User: The target is a stress protein from Lachnospiraceae, possibly just one domain of it.

Target sequence: MLKHIVMWNIKKEVKDVEKVKREAKEAIEGLYGKVPAIQKITFVTETLPSSNMDVAVIAEVKDEEALKAYATHPLHVEAGEKFIRPFMENRSCIDFFY

Starting nanobody, numbered sequentially along the chain: DVQLQESGGGLVQAGGSLRLSCAASGSIDSGFVVGWWRQAPGKEREFVARIGLGGDIYLADSVKGRFTISIDSAENTLALQMNRLKPEDTAVYYCFATYYNEYWGQGTQVTVSS

Expert: Every structure and binding outcome here comes from computation rather than measurement.

User: The first mutant combines G54D and Y58K in the binder's CDR2 with Y100A in CDR3. G54 and Y58 have no lasting target contacts, while Y100 rests against target L67 and K68 and makes a backbone hydrogen bond to target R91. What happens to binding?

Expert: It is predicted to go up, so all three replacements carry forward. K58 forms salt bridges with target E78 and E81, and D54 still has no regular partner. A100 keeps L67 and the backbone bond but loses K68. The new charge pairing is a plausible cause, though no single replacement can take the credit.

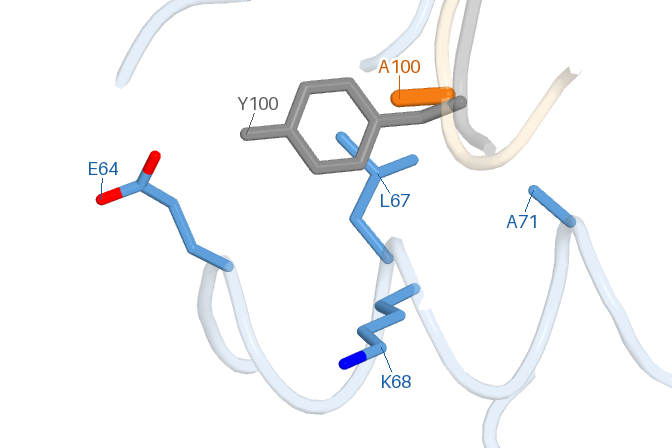
Y100A beside target E64, L67, K68 and A71, with the old side chain gray, the new one orange and the target's residues blue. Here and below, any dashes link polar atoms that lie close in one sampled model; some don't hold up in repeat predictions, and the text doesn't count them.

User: In CDR3, T98 only grazes target T72 and R85. Is T98V a stronger binder, a weaker binder or no change?

Expert: A stronger binder in the prediction, and it becomes the best design so far. V98 settles against A71 on a target helix. Valine trades threonine's hydroxyl for a methyl, which probably suits that small nonpolar patch.

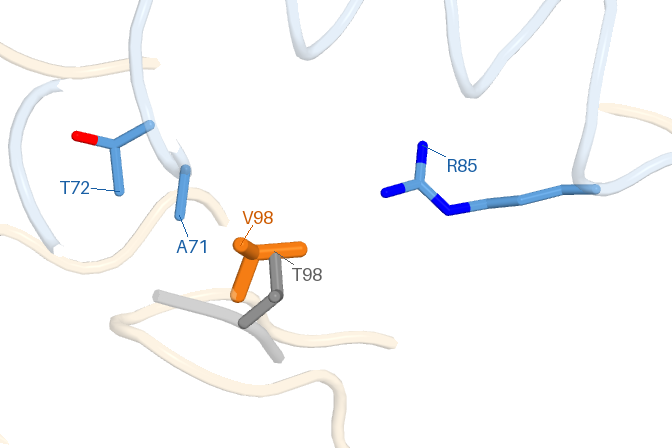
T98V with target A71, T72 and R85.

User: L53 in CDR2 leans on target T72. If we swap in L53F, does the binder hold on any differently?

Expert: Yes, it is predicted to lose some hold, so L53 stays. F53 touches the same T72, and the contacts don't explain the drop. The rigid ring may simply fit less well than leucine.

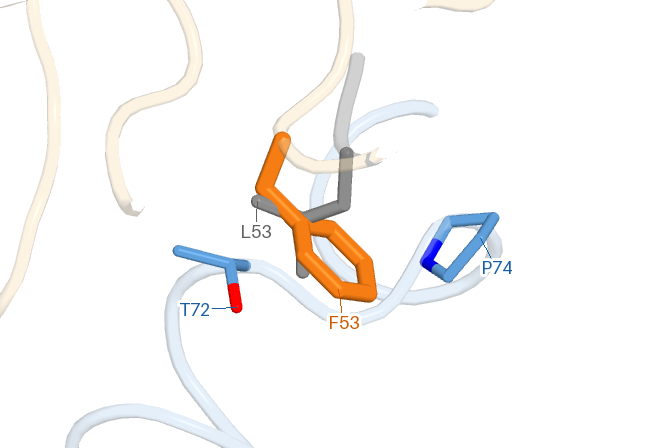
L53F with target T72 and P74.

User: R50 in CDR2 lies against target V77 and forms a salt bridge with target E81. Is R50G deleterious to binding?

Expert: Yes, severely so in the prediction, which no longer places the binder reliably. Glycine has neither the long side chain to cover V77 nor the charge to pair with E81, and either loss could matter.

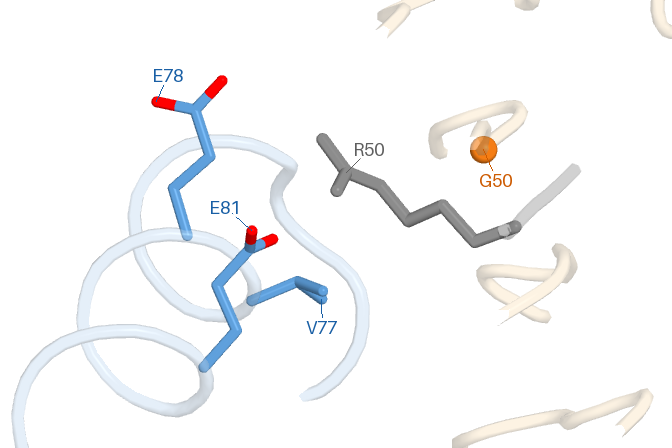
R50G with target V77, E78 and E81.

User: G31 in CDR1 brushes target T72, L53 rests on that same residue, and F96 in CDR3 lies against target R85. Would replacing the best design so far with the G31Y, L53A, F96L mutant improve our hit?

Expert: No, it is a large predicted setback, with no dependable binding arrangement. Tyrosine could crowd CDR1, while the smaller residues at 53 and 96 could leave gaps. This mutant cannot separate those effects.

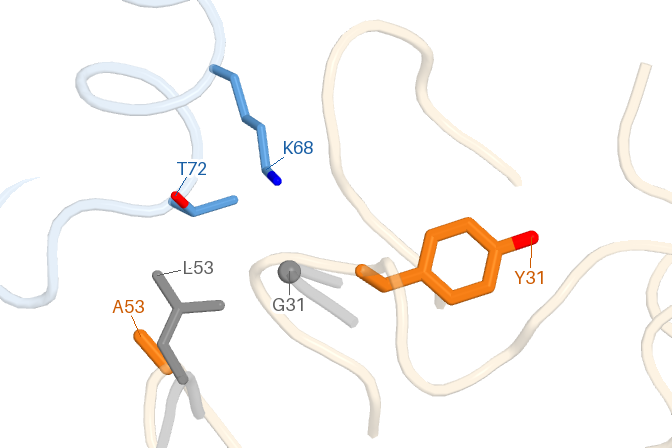
L53A and G31Y, overlaid on the earlier design's pose, with target K68 and T72.

User: E102 in CDR3 forms salt bridges with target R85 and R91, and also lies against R91. What's E102Y likely to do to binding?

Expert: It is predicted to diminish it sharply, leaving the binder's position uncertain. A neutral ring cannot balance two positive arginines as a carboxylate does, which is the likely problem.

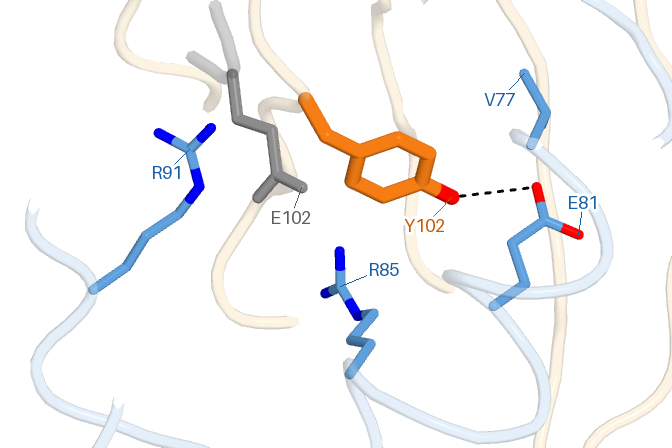
E102Y with target V77, E81, R85 and R91.

User: V33 in CDR1 touches target T72 and V77, R50 meets target V77 and E81, and E102 pairs with the two arginines. What happens to binding with V33L, R50K and E102Y together?

Expert: Predicted binding falls steeply, and no trustworthy complex emerges. E102Y does that much alone, so we learn little about the larger leucine at 33 or about lysine standing in for arginine at 50.

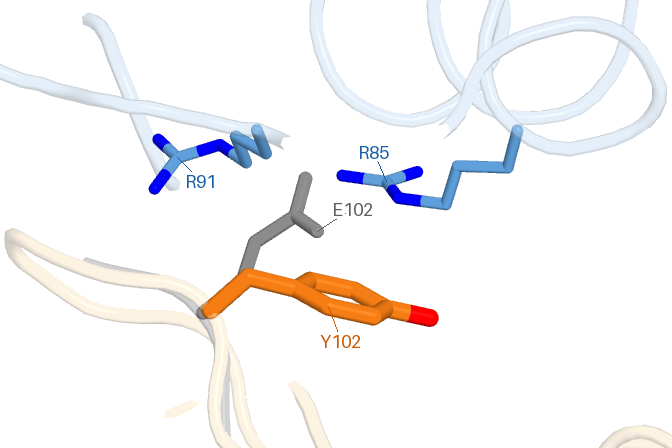
E102Y, overlaid on the earlier design's pose, with target R85 and R91.

User: Starting again from E102 and its bridges to target R85 and R91, where does E102D belong: stronger, weaker or no change?

Expert: Essentially no change is predicted, and the best design so far keeps E102. Although one carbon shorter, aspartate retains both salt bridges and the close contact with R91. Set beside the tyrosine result, this suggests that negative charge matters more here than exact length.

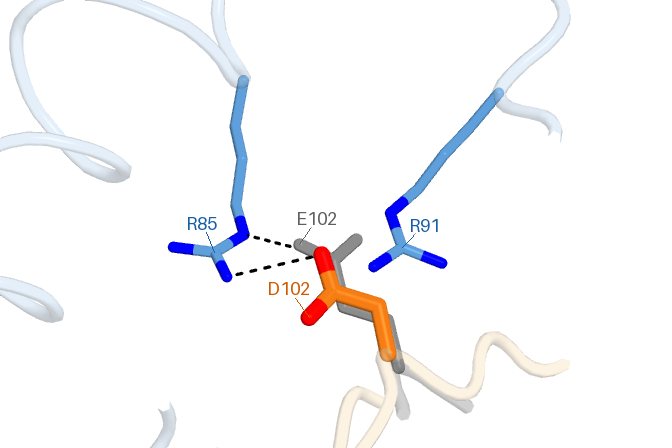
E102D with target R85 and R91.

User: R50 and K58 both pair with target E81, with R50 also covering V77, while E102 pairs with target R85 and R91. Does a mutant with R50T, K58N and E102Y hold on any differently?

Expert: Yes, its predicted hold is far weaker, with no convincing placement on the target. All three charged side chains become neutral, so none can make its salt bridges. Because E102Y is present, the separate costs of R50T and K58N remain unknown.

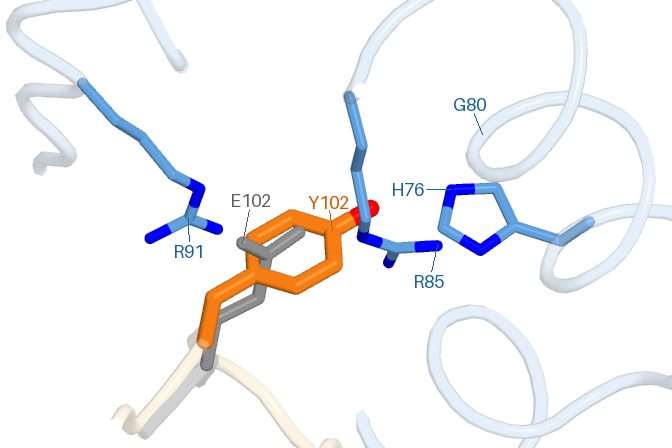
E102Y, overlaid on the earlier design's pose, with target H76, G80, R85 and R91.

User: G31 makes only glancing contact with target T72. Is G31L alone deleterious?

Expert: Yes, it is predicted to be highly deleterious, and the binding geometry becomes unreliable. So light a contact hardly explains this. Glycine may allow a backbone shape or a close approach that leucine prevents.

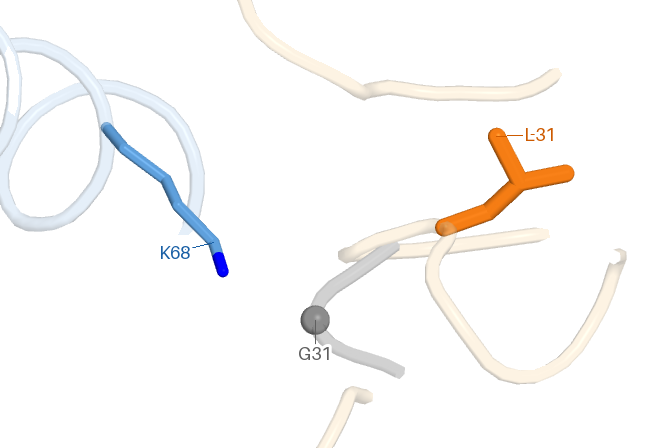
G31L, overlaid on the earlier design's pose, with target K68.

User: In CDR1, S30 has no consistent target contact and G31 skims target T72. In CDR3, A100 touches target L67. Would S30Y, G31V and A100L together improve on the best design so far?

Expert: No, the prediction is a major setback, without a well-defined complex. All three add bulk. Losing G31 is a reasonable suspect given the leucine result, but the other two replacements could contribute.

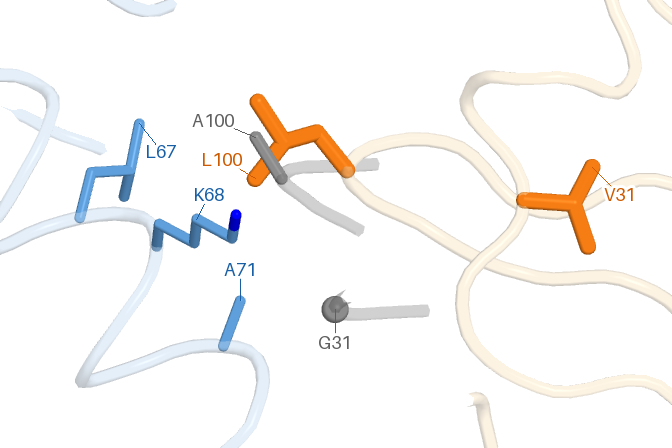
A100L and G31V with target L67, K68 and A71.

User: G31 and L53 both meet target T72, the glycine only lightly, and R50 engages target V77 and E81. What are G31E, R50K and L53F likely to do together?

Expert: They are expected to diminish binding greatly, and the binder finds no clear position. L53F costs less than this alone, which points toward G31E, R50K or the combination. Lysine at 50 is again mixed with other replacements, so its own effect is unresolved.

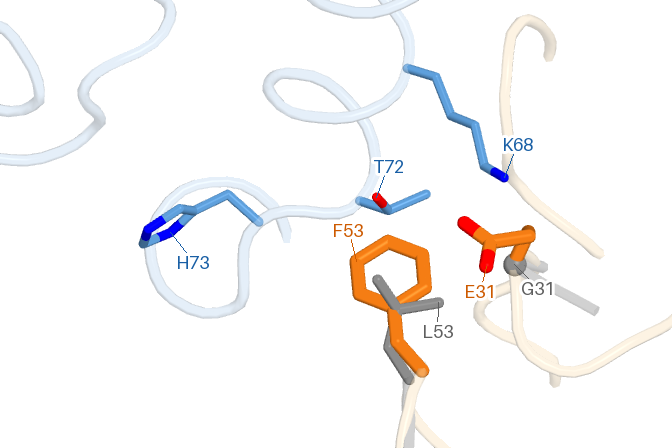
L53F and G31E, overlaid on the earlier design's pose, with target K68, T72 and H73.

User: A100 rests against target L67. What happens to binding with A100Y, which restores the starting residue?

Expert: It is predicted to go up, making this the best design so far. Y100 spans E64, L67 and K68 on the target helix, and binder N101 gains a contact with target C93. The broad ring probably covers surface that alanine leaves bare. This also suggests that the first mutant gained through its CDR2 replacements, despite Y100A.

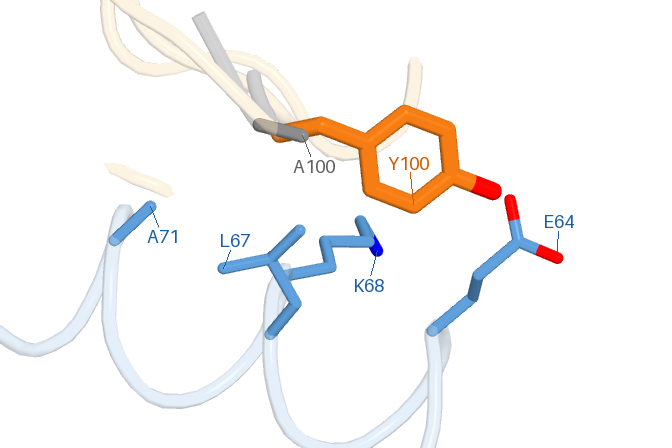
A100Y with target E64, L67, K68 and A71.

User: In this design R50 still covers target V77 and pairs with target E81. Is R50Y stronger, weaker or no change?

Expert: Much weaker by prediction, with no reliable fit to the target. Tyrosine offers bulk but no positive charge. Since both it and glycine fare badly, filling the space seems insufficient, and the bridge to E81 probably matters.

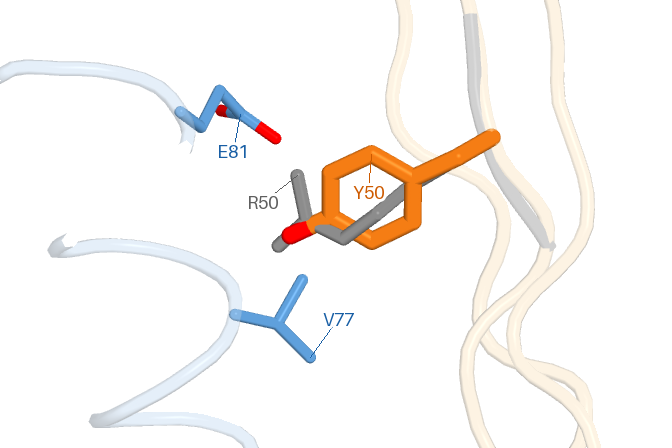
R50Y, overlaid on the earlier design's pose, with target V77 and E81.

User: With Y100 back, G31 lightly touches target K68 and T72. Does G31L change the binder's hold in this setting?

Expert: Yes, it is predicted to lose a great deal of hold. L31 makes no stable target contact, while its neighbor F32 now meets target K68, A71 and T72. Binder V33 loses T72, V98 loses A71 and Y99 loses K68. This suggests that replacing glycine shifts CDR1 against the helix and displaces useful contacts, including those of CDR3.

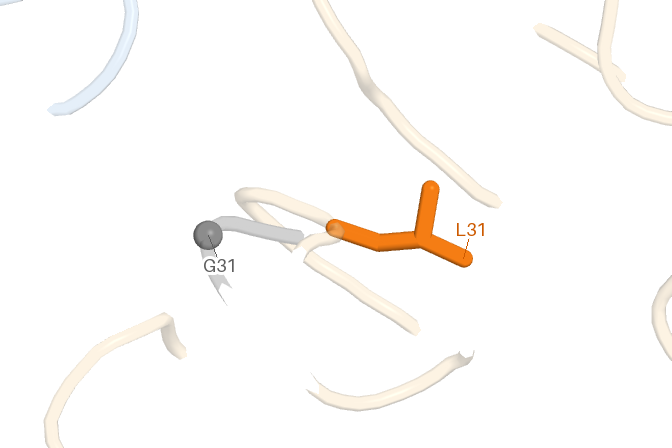
G31L, with the old binder overlaid on the new pose and no target residue near enough to draw.

User: R50 engages target V77 and E81, V98 sits against target A71 and T72, and Y100 covers target E64, L67 and K68. Is the combination of R50N, V98S and Y100N deleterious?

Expert: Yes, predicted binding drops heavily, and no credible arrangement is found. Small polar residues replace a positive charge, a nonpolar contact and an aromatic ring at once. Each loss could hurt, but their shares cannot be separated.

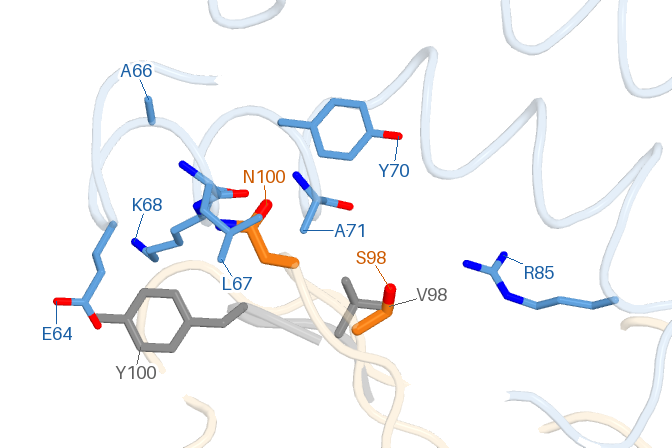
Y100N and V98S, overlaid on the earlier design's pose, with target E64, A66, L67, K68, Y70, A71 and R85.

User: Which design is best overall, and what does this target want from a binder?

Expert: The best is the mutant with Y100 restored, which differs from the start by G54D, Y58K and T98V. It is predicted to bind far better than the starting nanobody, with a confidently modelled interface.

Final sequence: DVQLQESGGGLVQAGGSLRLSCAASGSIDSGFVVGWWRQAPGKEREFVARIGLDGDIKLADSVKGRFTISIDSAENTLALQMNRLKPEDTAVYYCFAVYYNEYWGQGTQVTVSS

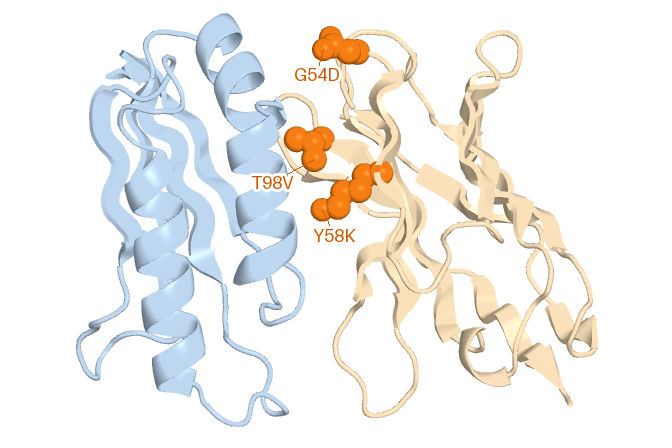
The whole final complex, with the target pale blue, the binder pale orange and the side chains that differ from the start as orange spheres.

The predictions favor complementary charges at two sites. Target E81 pairs with binder R50 and K58, with the clearer evidence for R50, since K58 is never changed alone. Target R85 and R91 want an acid at binder position 102, where glutamate and aspartate do about equally well.

Along the helical surface from target E64 to T72, they favor tyrosine at binder position 100, the compact nonpolar valine at 98 and leucine over phenylalanine at 53. Glycine at 31 appears to let these contacts form. Binder V33, F96, Y99 and N101 add further contacts, as do framework residues W37, E44, F47 and W104 around target E81 and the R85 to F87 loop, though none is tested individually.

The predictions argue against removing the charge at 50 or 102, shrinking Y100 to alanine, or adding bulk at 31, however little that glycine seems to touch the target.